# Reading side-chain swaps in a minibinder for a response regulator

A methionine on one of the target's helices sits amid the modelled binding site, with binder residues gathered around its side chain and reaching for its backbone. The target is a DNA-binding response regulator from Arcobacteraceae, and the binder is a helical miniprotein of 64 residues. All structures and outcomes here are computed predictions, so real binding may differ.

Target sequence: MDILKSLTILYAEDDLVIQESTSRILKMFFKEVFIANNGNEAIETYQRYKPNILMLDYVMPNLDGYQTAKLIREINKKIPIILVSTYTDKDKLLNAIELNLIRYIEKPILYDDLMNVFNSVISSLEENNLLQIKLDEDVFYSFITKKIIKMNEEIFLTKNEILFLELLLSKANLLVSKELIETNVFEEPVDENTIRNMVYRLRKKLDSKIIVTVKDLGYLIKS

Starting binder: SRSSRRRRRRRSEMLVEEIRKMLKEEFGDAWLNFFDLFVEVAKKRGIDPDEALADFMEYLEAYR

This is the structural model for those sequences.
Amino acid sequence: MDILKSLTILYAEDDLVIQESTSRILKMFFKEVFIANNGNEAIETYQRYKPNILMLDYVMPNLDGYQTAKLIREINKKIPIILVSTYTDKDKLLNAIELNLIRYIEKPILYDDLMNVFNSVISSLEENNLLQIKLDEDVFYSFITKKIIKMNEEIFLTKNEILFLELLLSKANLLVSKELIETNVFEEPVDENTIRNMVYRLRKKLDSKIIVTVKDLGYLIKS
Amino acid sequence: SRSSRRRRRRRSEMLVEEIRKMLKEEFGDAWLNFFDLFVEVAKKRGIDPDEALADFMEYLEAYR
């Protein structure tokens, strides 16, 4: 359950009453809930915010949930997709299998459905390596637990180390300036020794040379 | 400035039991189990009990 608080979900639903009530429930479990009113908005929102999970109502005006899932599967074969409907029939179940959806759920979404969805999502993310990224030989980072994994050991990071590492990863092989680090990690200007000490500590935890100093300019991470 | 947080907590706990009773009698175990999960998560996340209960009741009403 706590791992879900690190995940973002896109929820597409055209009924505004159901949309608002359900999104309030989802916000209890997920880090953030992005809302779409129809399939076209869902695709735009997916591309803009890159959520970890999609939950799509089957019946929506214009582009429905099945067609939306089909289009997203052309772009992303791995993202967990859940379809939700007020009524289930054989054709809808067959469509879910065809699209390799995680789950097809009848509304309302209740305890058993939530537990099954969450377990299926976590399993899917693990199987597709979406919970971890390989940083170097035998060195991994979990976007969910926010830890470095070396061999059989989990290594804790400070908040600033997490923000810095994720900033570097978002711009892999590209320069991250000192100004960007100050803005995104510290939220204020800091002296250069503060940044250098943080980088030193992170390098020791990684025990790897993947973080490169670009003299007088900043840092980058090699992918 | 009295212990208003203590009074609110006690009132919220009473309301939780009233809602649980209503769910058990009128809606069934699926809704009751979901409510119990929802309350537990809200407590763990430090969410205002009155706000959490209101959010749950709106969800229930959306499906009637």

That methionine is Met28. At the start, binder helix 2 lies across it and the target's Ile25, Phe29, Leu110 and Tyr111, while helix 3 runs past target Ile18, Ser21 and Arg24. Each variant makes one swap in the incumbent, the best binder so far, and is compared with it.

## Lysine 44 to tyrosine

Q: What does an aromatic ring do in place of this helix 2 lysine?

A: Lysine 44 to tyrosine is expected to hurt, and the starting design stays. The lysine only grazes target Asp2, and the variant cannot be placed reliably on the target, so the contacts leave the loss unexplained.

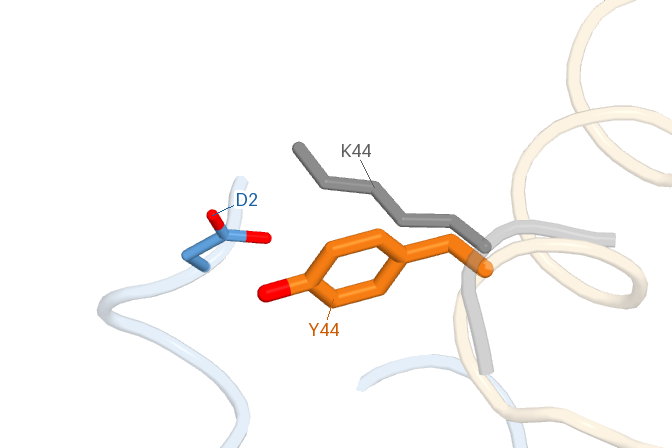
Lysine 44 (gray) to tyrosine (orange) near target Asp2 (blue), with the variant laid onto the earlier pose. These views use one predicted model apiece and draw its polar contacts as dashes; only those that persist from model to model count as bonds in the text.

## Phenylalanine 34 to leucine

Q: How does a smaller hydrophobic side chain fare here on helix 2?

A: Phenylalanine 34 to leucine improves predicted binding and is carried forward. The ring touches target Ile25, Leu110, Tyr111 and Leu114, whereas leucine keeps only Leu110 and Tyr111. Binder Ala30 now reaches target Leu110, suggesting that less bulk lets the helix settle more comfortably.

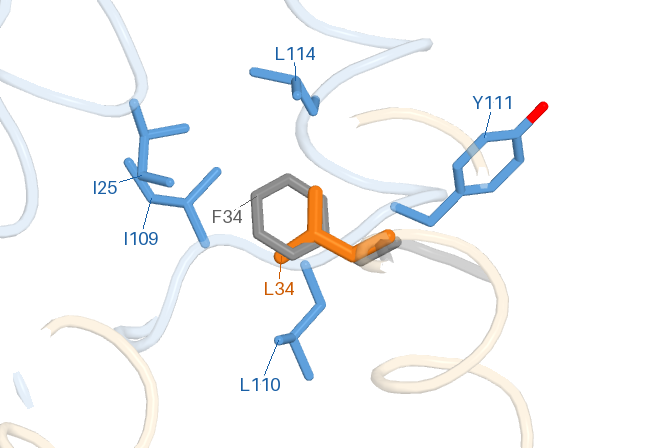
Phenylalanine 34 to leucine among target Ile25, Leu110, Tyr111 and Leu114.

## Tyrosine 63 to methionine

Q: What happens when a flexible chain replaces this ring on helix 3?

A: Tyrosine 63 to methionine is far inferior by the score and is dropped. Tyrosine rests against target Ile18, Lys107 and Pro108, while the variant has no dependable pose. A broad, rigid ring may cover that surface better than a narrow chain.

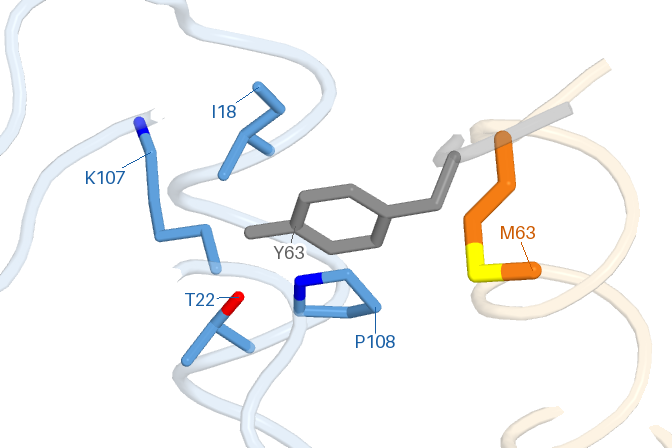
Tyrosine 63 to methionine, overlaid on the earlier pose, with target Ile18, Lys107 and Pro108.

## Arginine 45 to lysine

Q: How do these positive side chains compare on helix 2?

A: With arginine 45 to lysine, predicted binding is sharply reduced, so arginine stays. It hydrogen-bonds to the backbone of target Lys27 and Met28 and lies against target Lys5 despite their like charges. The variant's placement is uncertain. Since charge is conserved, arginine's reach and multiple hydrogen-bond donors probably matter.

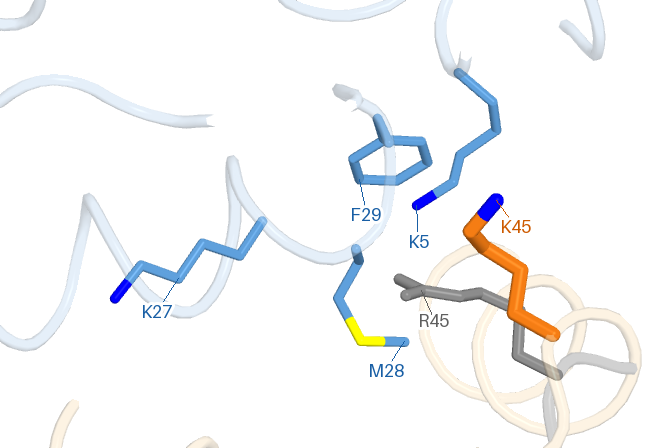
Arginine 45 to lysine, overlaid on the earlier pose, with target Lys5, Lys27 and Met28.

## Leucine 60 to valine

Q: What comes of shortening this helix 3 side chain?

A: Leucine 60 to valine is superior by the score and joins the incumbent. Neither residue touches the target consistently, but binder Ala42 gains contact with target Met28, and binder Phe56 with target Ile25. The benefit may be indirect, arising from how the binder's helices fit together.

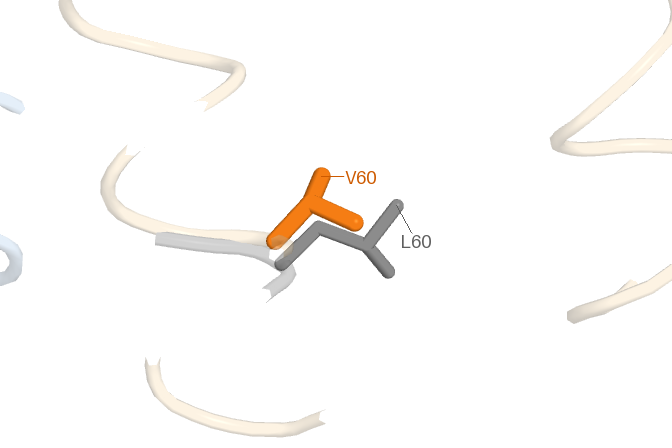
Leucine 60 to valine, with no target residue near enough to draw.

## Leucine 34 to phenylalanine

Q: With binder Val60 in place, how does the original ring perform?

A: Leucine 34 to phenylalanine reduces predicted binding, and leucine is retained. The ring adds target Ile25, Phe29 and Leu114 to its contacts, but binder Ala30 loses target Leu110 and binder Phe56 loses target Ile25. Both comparisons at this position suggest that extra bulk costs packing elsewhere.

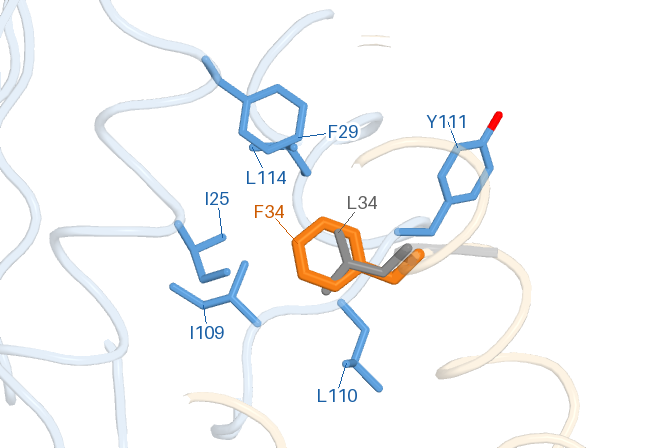
Leucine 34 to phenylalanine among target Ile25, Phe29, Leu110, Tyr111 and Leu114.

## Alanine 30 to glutamine

Q: What does a longer, polar side chain do early in helix 2?

A: Alanine 30 to glutamine is expected to help, and this variant becomes the incumbent. Alanine touches only target Leu110. Glutamine keeps that contact and extends to target Asp112, hydrogen-bonding to its side chain and backbone. An amide can both donate and accept hydrogen bonds, which plausibly suits this polar edge of the site.

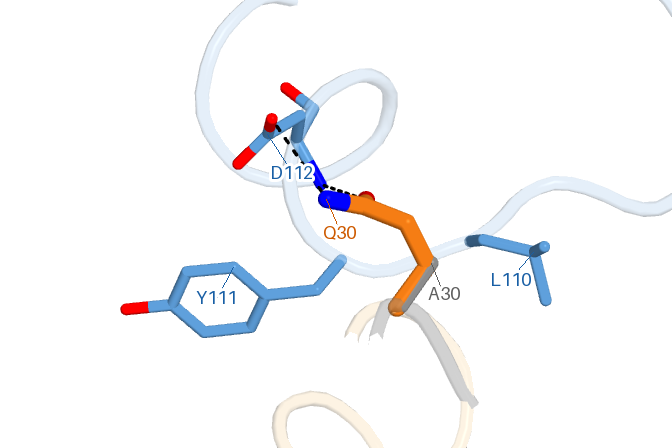
Alanine 30 to glutamine beside target Leu110, Tyr111 and Asp112.

## Asparagine 33 to lysine

Q: Does a positive charge at this helix 2 position make a difference?

A: Asparagine 33 to lysine leaves predicted binding about the same, so the incumbent stands. Either residue leans on target Tyr111, and the added charge finds no new partner.

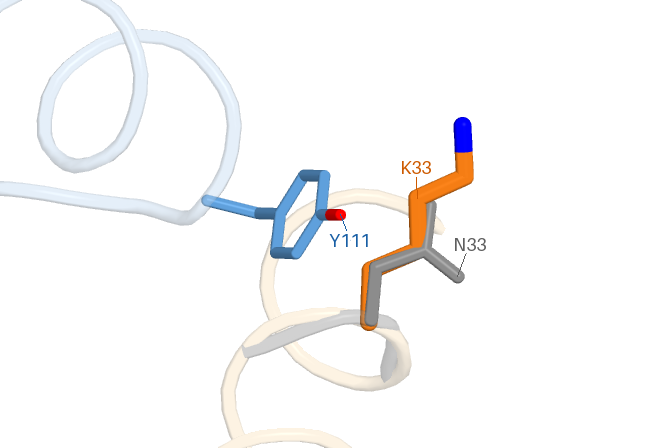
Asparagine 33 to lysine beside target Tyr111.

## Alanine 62 to tyrosine

Q: What follows from adding a large ring near the end of helix 3?

A: Alanine 62 to tyrosine is expected to hurt badly and is discarded. Alanine just brushes target Val17 and Ser21, while tyrosine meets target Asp15, Val17 and Ile18 and hydrogen-bonds to Asp15. Binder Tyr59 gains target Ile18, but binder Ala42 loses target Met28. The binder may shift, though these contacts hardly explain so large a loss.

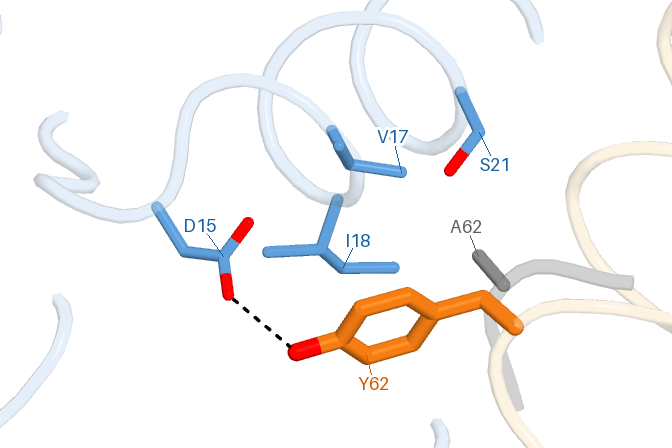
Alanine 62 to tyrosine near target Asp15, Val17, Ile18 and Ser21.

## Leucine 37 to tyrosine

Q: How does an aromatic residue fare midway along helix 2?

A: Predicted binding is essentially unchanged by leucine 37 to tyrosine, which is not adopted. Tyrosine keeps leucine's contacts with target Phe29 and Tyr111 and adds Met115, while binder Phe38 gains target Phe29. The ring appears to fit without offering an advantage.

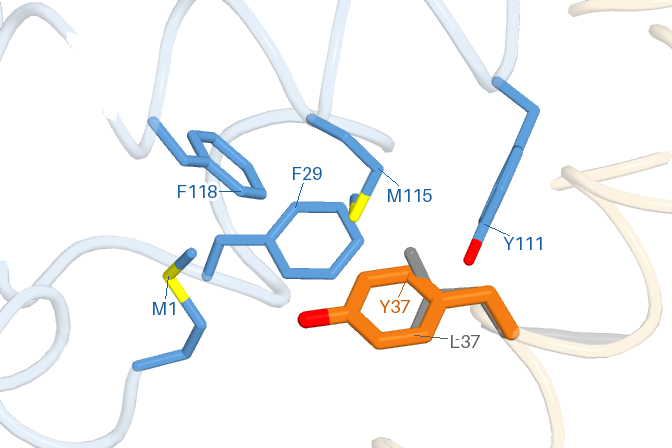
Leucine 37 to tyrosine among target Phe29, Tyr111 and Met115.

## Lysine 44 to arginine

Q: What if this position keeps its charge but carries it on a broader group?

A: Lysine 44 to arginine greatly reduces predicted binding, and lysine remains. In the current incumbent, lysine forms a salt bridge with target Asp2, whereas arginine lies against target Met28 instead. Losing the bridge may contribute, but tyrosine also does worse when that contact is faint, so it is unlikely to be the whole reason.

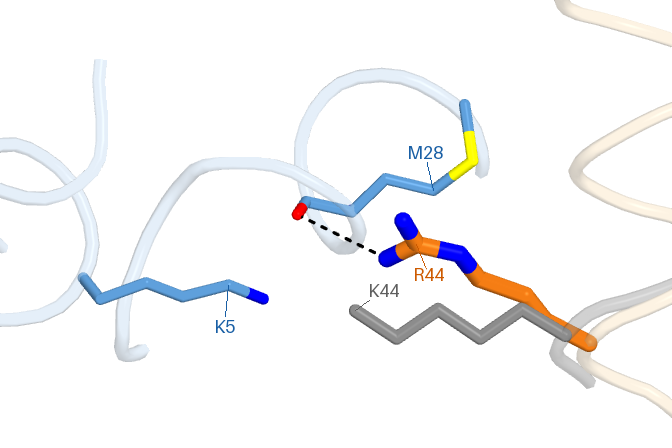
Lysine 44 to arginine near target Lys5 and Met28, with the old binder laid onto the new pose.

## Tyrosine 59 to histidine

Q: How does a smaller, more polar ring compare on helix 3?

A: By the score, tyrosine 59 to histidine is far inferior, and the incumbent holds. Tyrosine nestles against target Ser21, Thr22 and Ile25 and hydrogen-bonds to the backbone of target Ile109. No trustworthy pose emerges for histidine, which may be too short to bridge the target's helix and loop.

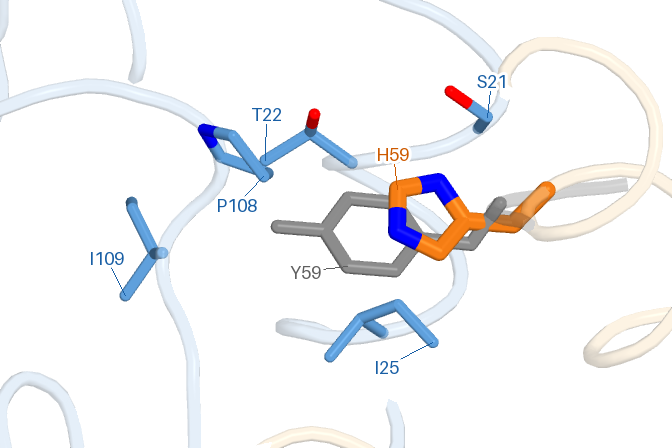
Tyrosine 59 to histidine, overlaid on the earlier pose, with target Ser21, Thr22, Ile25 and Ile109.

## Asparagine 33 to tryptophan

Q: What is the effect of trading this small amide for an indole?

A: Asparagine 33 to tryptophan is expected to hurt considerably and is set aside. Asparagine sits against target Tyr111, but the variant's binding arrangement is unresolved. Because flexible lysine is tolerated here, rigid bulk is a likelier problem than the loss of the amide.

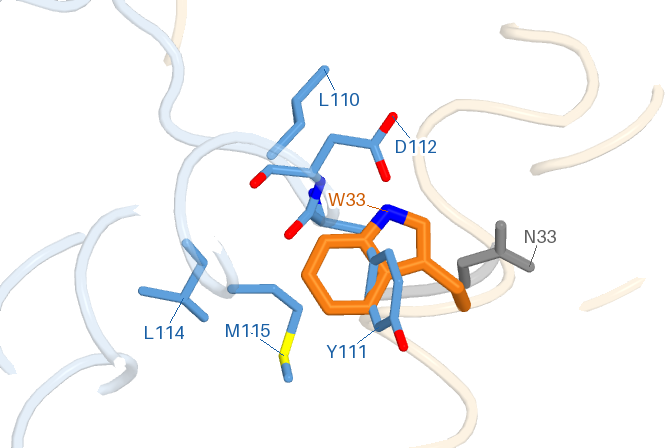
Asparagine 33 to tryptophan, overlaid on the earlier pose, with target Leu110, Tyr111 and Asp112.

## Leucine 37 to methionine

Q: Does an unbranched hydrophobic chain change anything here?

A: Leucine 37 to methionine is roughly level by the score, so leucine stays. Methionine preserves the contacts with target Phe29 and Tyr111 and extends to Met115. As with tyrosine, the extra reach brings no clear gain.

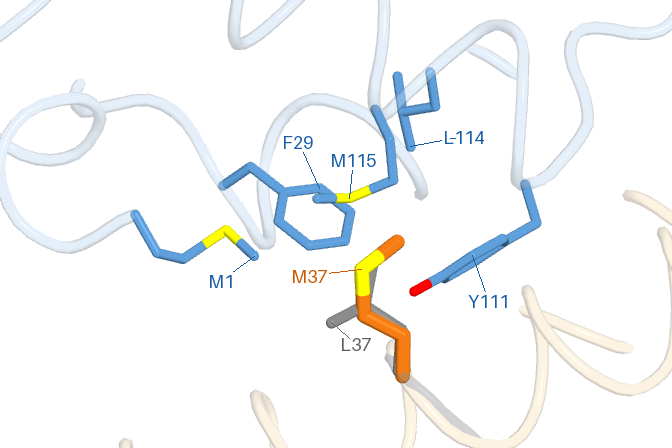
Leucine 37 to methionine among target Phe29, Tyr111 and Met115.

## Aspartate 55 to glutamine

Q: What happens when this acid on helix 3 becomes a neutral amide?

A: Aspartate 55 to glutamine leaves predicted binding much reduced and is not kept. Both residues touch target Arg24, but only aspartate forms a salt bridge with it. That charge pairing seems important, although the swap also lengthens the side chain.

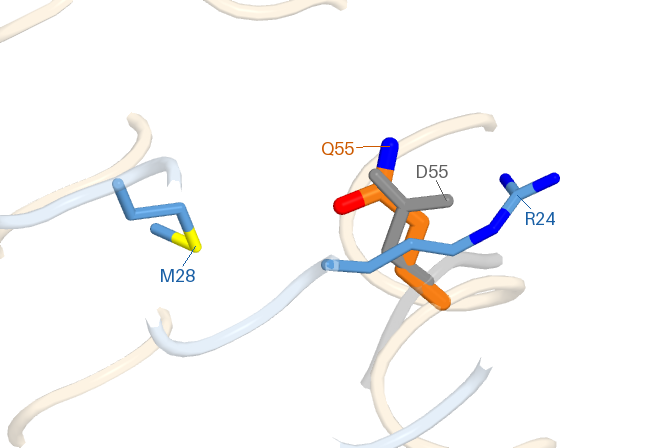
Aspartate 55 to glutamine near target Arg24 and Met28.

## Leucine 37 to tryptophan

Q: How does this position respond to the largest aromatic side chain?

A: Leucine 37 to tryptophan is expected to make little difference, and the incumbent is kept. Beyond target Phe29 and Tyr111, tryptophan reaches Leu114, Met115 and Phe118. Binder Glu58 also comes near target Glu20, and their like charges might offset any gain in packing.

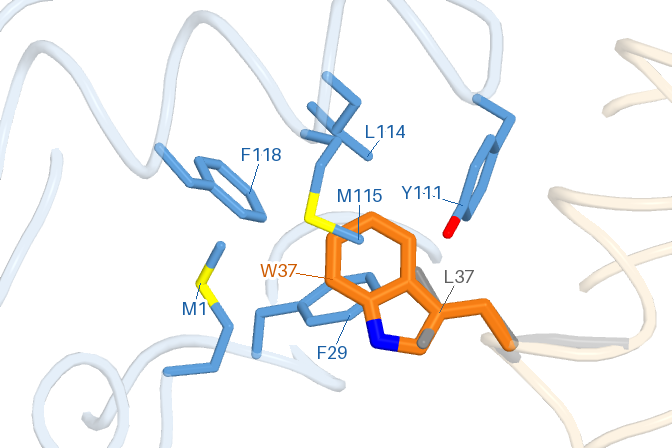
Leucine 37 to tryptophan among target Phe29, Tyr111, Leu114, Met115 and Phe118.

## Leucine 37 to alanine

Q: How does the same position respond to a lone methyl group?

A: Leucine 37 to alanine strongly reduces predicted binding and is rejected. Alanine still touches target Tyr111 but falls short of Phe29. Leucine, tyrosine, methionine and tryptophan all contact both rings and fare alike, suggesting that spanning them is what counts.

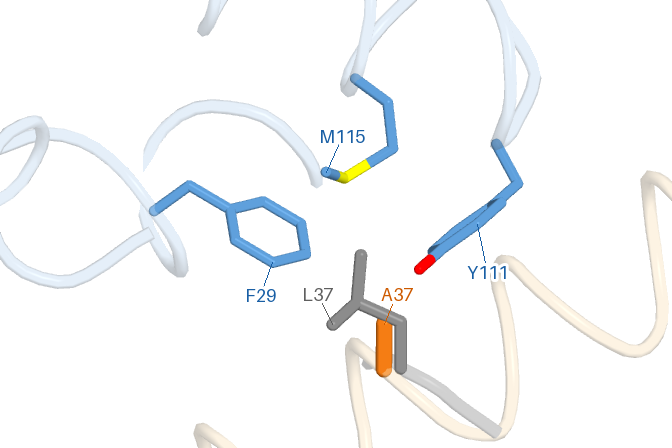
Leucine 37 to alanine near target Phe29, Tyr111 and Met115.

## The resulting design

The best design overall carries phenylalanine 34 to leucine, leucine 60 to valine and alanine 30 to glutamine. It is far superior to the start by the score, and its interface is predicted with confidence.

Final binder: SRSSRRRRRRRSEMLVEEIRKMLKEEFGDQWLNLFDLFVEVAKKRGIDPDEALADFMEYVEAYR

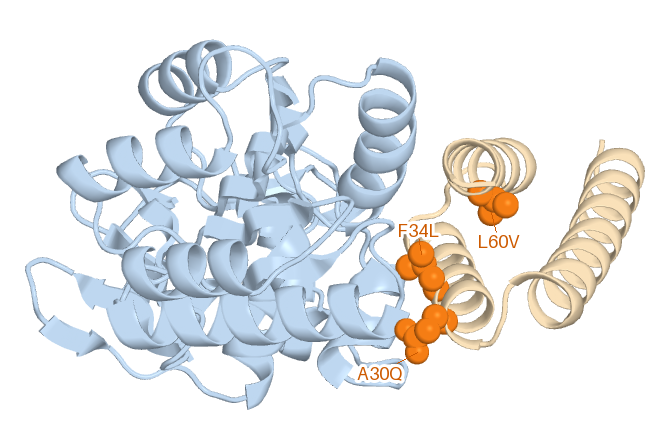
The whole final complex, with the target pale blue, the binder pale orange and the side chains that differ from the start as orange spheres.

## What this target wants from a binder

Along binder helix 2, the predictions favor hydrophobic side chains of suitable size: leucine over phenylalanine at 34, and a residue at 37 large enough to span target Phe29 and Tyr111. Binder Trp31, Phe38 and Val41 also line the interface, though no variant tests them. On helix 3, tyrosines are favored at 59 and 63, where they link the target's helix to its loop around Pro108. Valine is preferred at 60 despite having no steady target contact.

Around this core, the predictions favor specific polar pairings: binder Gln30 with target Asp112, binder Lys44 with target Asp2, binder Arg45 with the backbone of target Met28, and binder Asp55 with target Arg24.

The binder changes they disfavor are tryptophan at 33, alanine at 37, tyrosine at 44 or 62, a neutral amide at 55, histidine at 59 and methionine at 63. Even exchanging lysine and arginine at 44 or 45 is expected to hurt greatly, so matching the charge alone appears not to be enough.